Substitutions in a minibinder against a phage integrase domain

A tyrosine, flanked in sequence by a serine and an aspartate, marks the largely helical site considered here. The target is a phage integrase N-terminal SAM-like domain-containing protein from Bacillales, and the binder is a 75-residue miniprotein.

Target sequence: MYGRKHGVFSIQLEEVNISTKKKSFEKSGTPIPQALEIVYQQMRIAGNRIRTIESYDYIINQFLKFNKLEFVEGITVESMYSYLDFINVSHQTKLIRLKSIKAVLCKFHNNG

Starting binder: MTLEELLEKLKKLVPDMDEEFRSDGEQLIAQIEAVIEARKRGLGKKEEPEVADAARMLIFIHNGPEALEEAAANN

Modelled complex:
Amino acid sequence: MYGRKHGVFSIQLEEVNISTKKKSFEKSGTPIPQALEIVYQQMRIAGNRIRTIESYDYIINQFLKFNKLEFVEGITVESMYSYLDFINVSHQTKLIRLKSIKAVLCKFHNNG
Amino acid sequence: MTLEELLEKLKKLVPDMDEEFRSDGEQLIAQIEAVIEARKRGLGKKEEPEVADAARMLIFIHNGPEALEEAAANN
Repeated sequence: MYGRKHGVFSIQLEEVNISTKKKSFEKSGTPIPQALEIVYQQMRIAGNRIRTIESYDYIINQFLKFNKLEFVEGITVESMYSYLDFINVSHQTKLIRLKSIKAVLCKFHNNG
Repeated sequence: MTLEELLEKLKKLVPDMDEEFRSDGEQLIAQIEAVIEARKRGLGKKEEPEVADAARMLIFIHNGPEALEEAAANN
């Protein structure tokens, strides 16, 4: 079964109804560094190893730097795919890297 | 690092990996074992660069950015 069900995952993002509205702000929103610090604290409490959290931080910052993202609300499915298309790694590595980025982004959503 | 060396390292790390990646680690172990077995049987299959690359990514996630300093000092 190929998983080419056309944006099933982005439907979950759209359920929040933030990404489909006109990007309603230009200068405000939740600053990503603040959100990341909360996420990393949650990861430590959940028992994630410090070294693994450092690896998540490395990966997510490459993603953010590529897209020049400042606010959590500016992160979109398109920004993730742009980044993955840009990096020169194997497809399987892209999927693992995507999983790392999604793990962090899901915690942004839950922190709501 | 050879595929055999990556396999041994993965096997040691997977039990301690975060839940999100344990199944990926187990899947990669199986994939690498299949590639190695195919080579032993003389099937002429090339090493799958993609499985080696993914294995290095999981090792990086587990061991942290400083575990890559050897690779970063690559020539």

Nothing here is measured: all structures and binding effects are computational predictions. Each variant is built on the best design so far, called the reference, and replaces it only by improving on it. The starting binder, which has no reliably modelled pose, is the first reference.

1. Problem: What do E20R, in a binder loop, and N63D, in helix 3, do to predicted affinity? Solution: They lower it. The substitutions reverse one charge and add another, but with no trustworthy pose before or after, contacts cannot explain the decline.

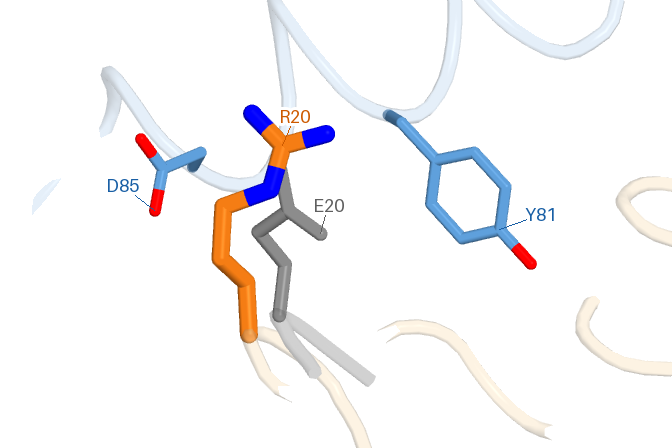
E20R near target Y81 and D85, with the old binder overlaid on the new pose; old side chains are gray, new ones orange and target residues blue. The close-ups each come from a single predicted structure, whose polar contacts are dashed; the text follows the consensus of the predictions, so the two can differ.

2. Problem: How would F21Y, in the same loop, and H62S, in helix 3, change the modelled interaction? Solution: They would weaken it. One adds a hydroxyl and the other removes a ring, but the pose remains uncertain and the cause unknown.

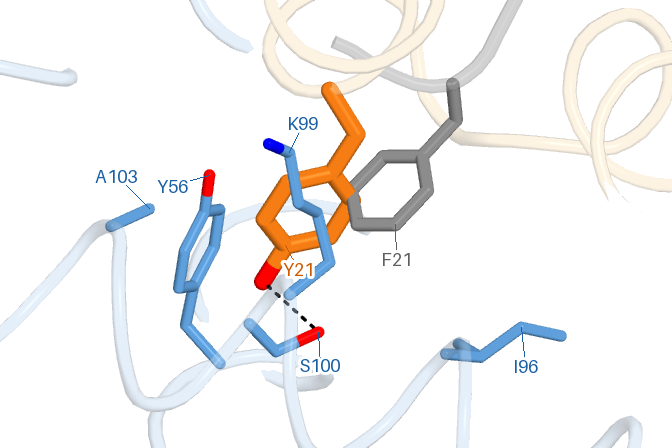
F21Y with target Y56, I96, K99, S100 and A103.

3. Problem: Are E20N and M57E predicted to make the binder stickier? Solution: Yes, far stickier, and a credible pose emerges. Loop residue N20 hydrogen-bonds to target Y56 and makes a backbone hydrogen bond with K99. On helix 3, E57 lies against target T93 and I96 and forms a salt bridge with R97, which methionine cannot do. Either substitution may drive the gain, and both enter the new reference.

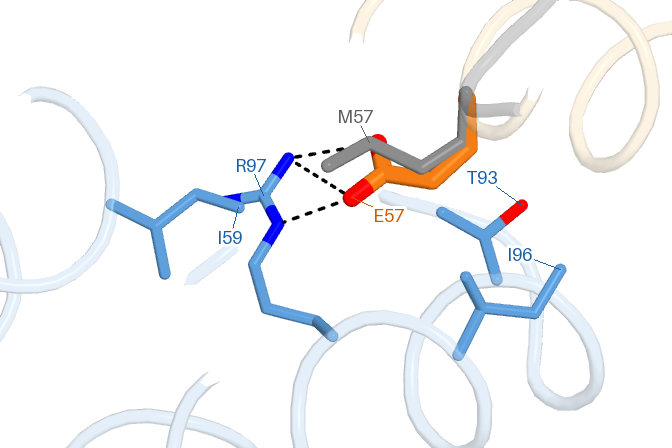
M57E with target I59, T93, I96 and R97.

4. Problem: If the loop substitutions D16F and L68M were the only differences, would predicted binding stay the same? Solution: No, it would fall sharply. D16 only grazes target R49, while L68 rests on target Y58; neither replacement keeps a stable contact. Binder D18 also loses target N48 and T52, and binder N20 its bond to Y56, suggesting a disturbed loop.

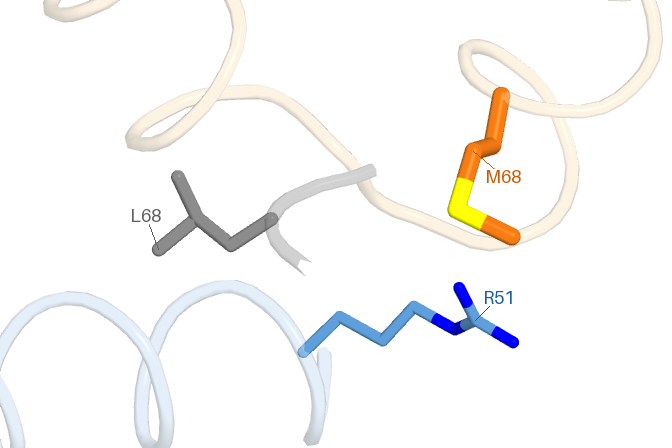
L68M near target R51, with the old binder overlaid on the new pose.

5. Problem: What is the predicted effect of P65S on binding? Solution: Negative, and strongly so. This loop proline nestles against target E54, S55 and Y58, whereas serine makes no lasting contact. Proline's ring probably supplies both a nonpolar surface and a rigid turn. Binder D18 and N20 lose hydrogen bonds too.

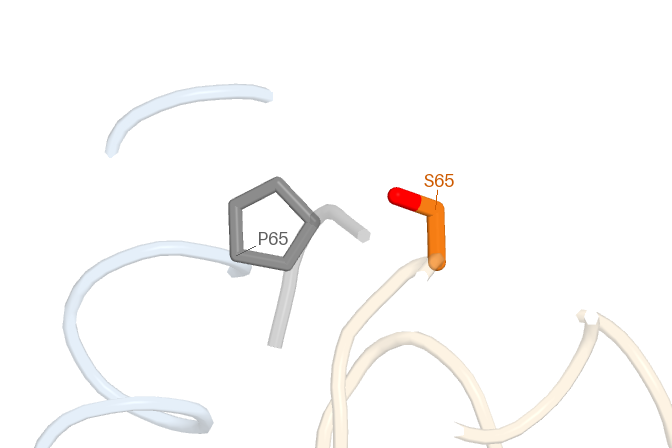
P65S, with the old binder overlaid on the new pose and no target residue close enough to draw.

6. Problem: What does G64H do to computed affinity? Solution: It lowers it greatly. The loop glycine makes a backbone hydrogen bond with target S55, and with histidine there is no dependable pose. This close approach may need glycine's small size or unusual backbone angles.

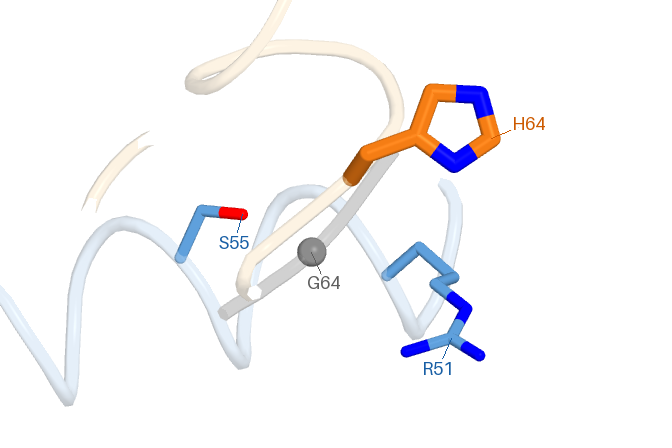
G64H with target R51 and S55.

7. Problem: How would I61F, in helix 3, change the predicted interaction? Solution: It would weaken it greatly. I61 makes a backbone hydrogen bond with target T52; phenylalanine bonds with S55 instead and presses against T52, S55, Y56 and I59. Yet binder D53 and F60 lose backbone bonds to target T93 and S55, so the larger ring may gain its contacts by displacing the helix.

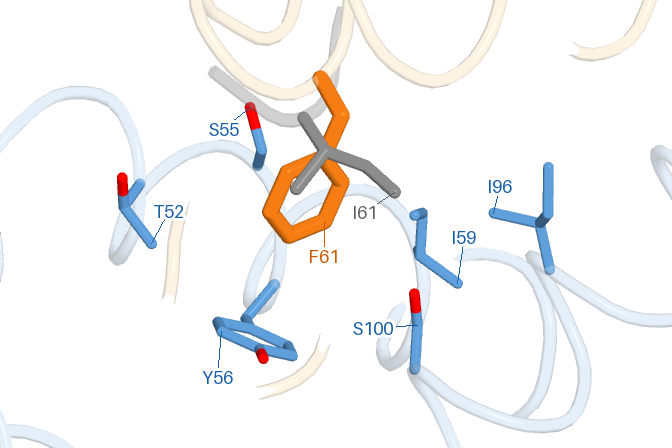
I61F with target T52, S55, Y56, I59, I96 and S100.

8. Problem: Is F60N expected to make the binder stickier? Solution: No, less sticky. From helix 3, F60 covers target S55, Y58 and I59 and makes a backbone hydrogen bond with S55. Asparagine merely brushes S55, and is probably too small and polar to cover the nonpolar surface of Y58 and I59.

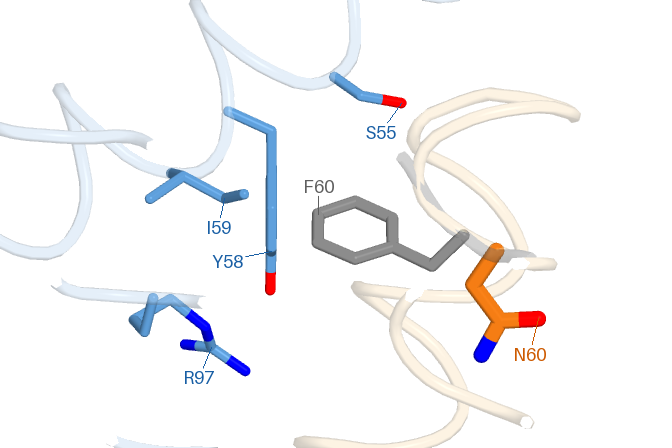
F60N with target S55, Y58, I59 and R97.

9. Problem: With E50Y and L68F as the only differences, would computed binding hold steady? Solution: No, it would decrease. E50, on helix 3, touches target Q92 and hydrogen-bonds to its backbone; tyrosine leans on target S90 instead. F68 loses leucine's contact with target Y58, and binder N20 its bond to Y56. Either substitution could be responsible.

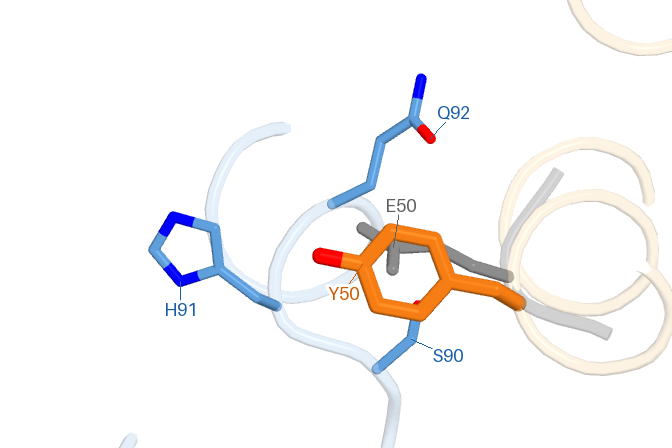
E50Y with target S90, H91 and Q92.

10. Problem: What is the modelled effect of L28E on binding? Solution: Strongly negative. L28, on helix 2, hardly reaches target Q92, yet glutamate leaves no reliable pose. So faint a contact does not explain this; perhaps the leucine supports the binder's own fold.

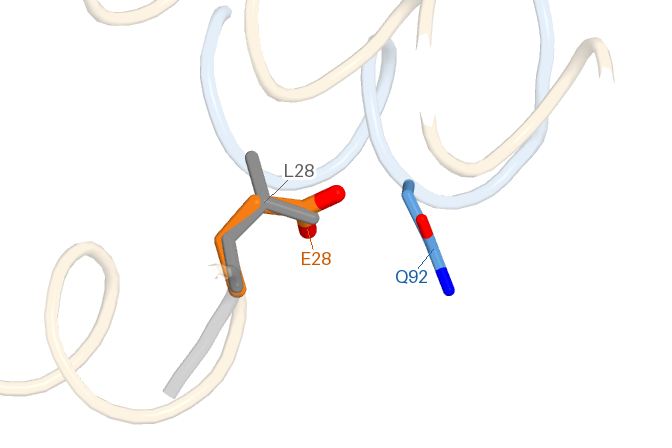
L28E with target Q92.

11. Problem: What do E50T and F60D, both in helix 3, do to predicted affinity? Solution: They lower it steeply, and the pose becomes uncertain. Threonine may be too short for glutamate's bond to the target Q92 backbone, while aspartate puts charge where phenylalanine covers target Y58 and I59. Their shares cannot be separated.

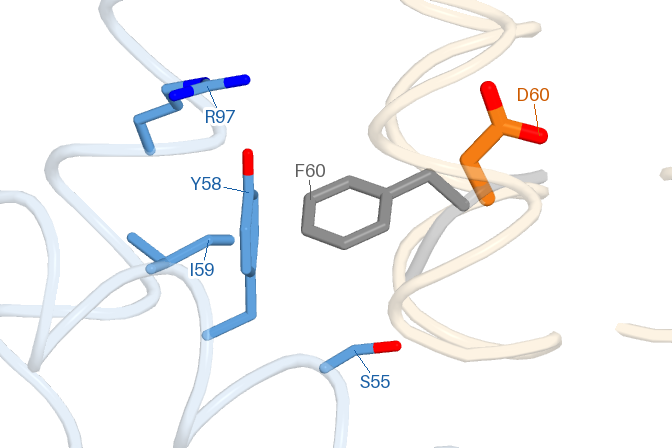
F60D with target S55, Y58, I59 and R97.

12. Problem: How would D53I, in helix 3, change the computed interaction? Solution: It would weaken it severely. D53 hydrogen-bonds to target S90 and T93, including the S90 backbone. Isoleucine's side chain cannot accept hydrogen bonds, and no convincing pose remains, suggesting that this polar network anchors the helix.

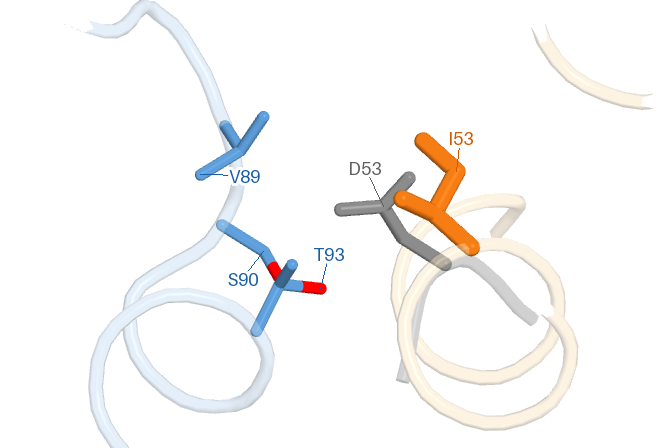
D53I with target V89, S90 and T93.

13. Problem: Does F21H make the binder stickier in the prediction? Solution: Yes, stickier. The loop phenylalanine sits against target Y56, I96, K99 and S100. Histidine keeps all but K99 and adds hydrogen bonds to S100 and the I96 backbone, while binder D24 settles against K99. A ring with polar nitrogens seems to suit this partly polar spot, despite lost bonds from binder D18 to N48 and N20 to K99. This variant becomes the reference.

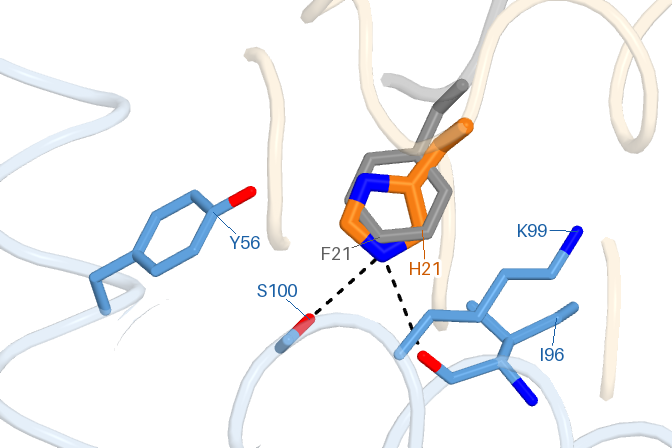
F21H with target Y56, I96, K99 and S100.

14. Problem: If only E57L and L68F were introduced, would predicted binding be unchanged? Solution: No, it would drop greatly. L57 still meets target T93 and I96 but cannot form the salt bridge with R97, and F68 again loses target Y58. Binder D53 also lets go of target S90. The missing charge plausibly matters, though this pair does not isolate it.

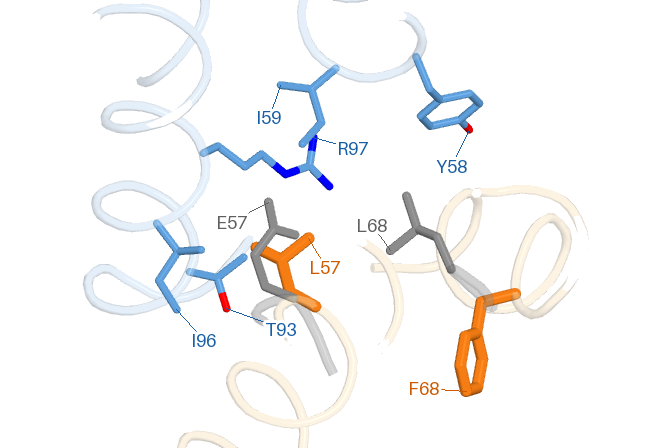
E57L and L68F with target Y58, I59, T93, I96 and R97.

15. Problem: What is the expected effect of H21F with F60M on binding? Solution: Negative. Restoring phenylalanine at 21 forfeits the hydrogen bonds to target I96 and S100, undoing the earlier gain. M60 retains target S55 and I59 but misses Y58, which may add to the cost.

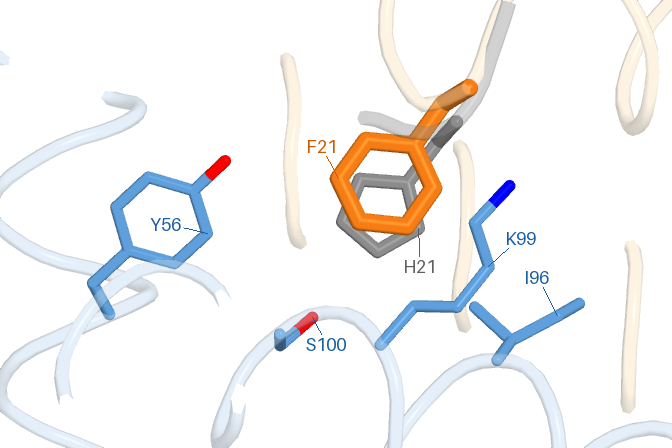
H21F with target Y56, I96, K99 and S100.

16. Problem: What does A54K, in helix 3, do to modelled affinity? Solution: It lowers it greatly. Alanine tucks against target Q92 and makes a backbone hydrogen bond with T93. Lysine reaches target I96 but loses that bond, while binder H21 and Q31 lose hydrogen bonds to I96 and Q92. A long, charged side chain probably crowds this spot.

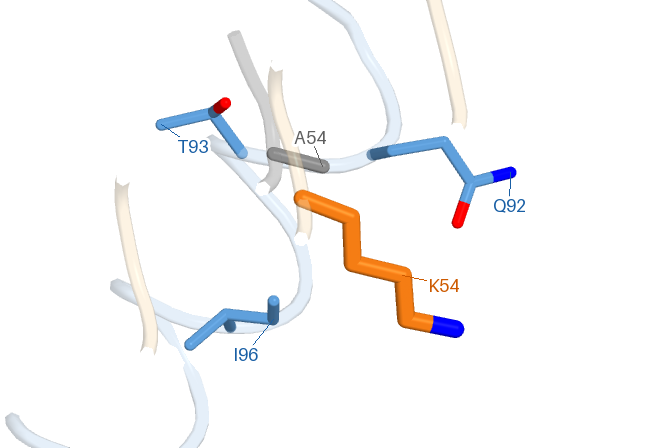
A54K with target Q92, T93 and I96.

17. Problem: How would E50D and F60Y change the predicted interaction? Solution: They would weaken it. The shorter D50 still touches target S90 but loses the bond to the Q92 backbone. Y60 keeps its backbone bond with target S55 but no longer covers S55, Y58 and I59. Both look costly, though neither is tested alone.

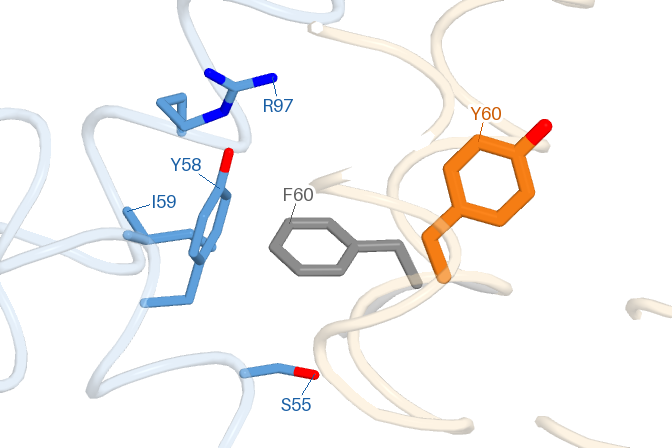
F60Y with target S55, Y58, I59 and R97.

The best design overall is variant 13, which carries E20N, F21H and M57E and is predicted to bind far better than the start, with a confidently modelled interface.

Final binder: MTLEELLEKLKKLVPDMDENHRSDGEQLIAQIEAVIEARKRGLGKKEEPEVADAARELIFIHNGPEALEEAAANN

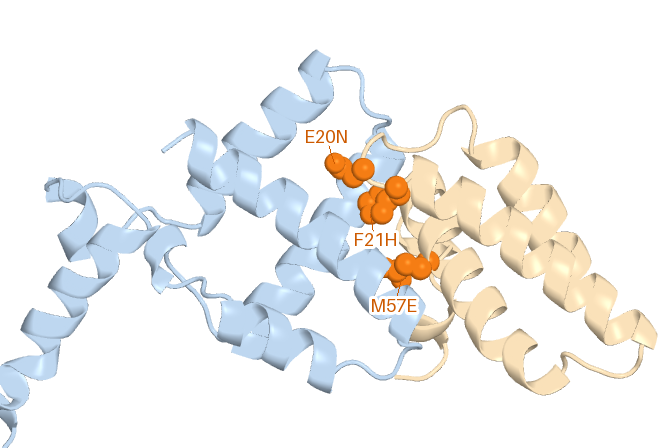
The final complex, with the target pale blue, the binder pale orange and side chains that differ from the start as orange spheres.

The predictions favor a binder whose helix 3 carries much of the interface: aspartate at 53 for target S90 and T93, a small residue at 54 beside Q92, and phenylalanine at 60 over Y58 and I59. Glutamates at 50 and 57, reaching the target's Q92 backbone and R97, also appear useful, though they are changed only in paired substitutions.

In the binder's loops, the predictions favor histidine at 21 for target I96 and S100, glycine at 64 against S55, and proline at 65 beside Y58. Asparagine at 20, bonding to Y56, and leucine at 68, resting on Y58, likewise have support only from pairs. They disfavor bulk at binder positions 54, 61 and 64, a small polar residue at 60, charge at 28, and a nonpolar side chain at 53.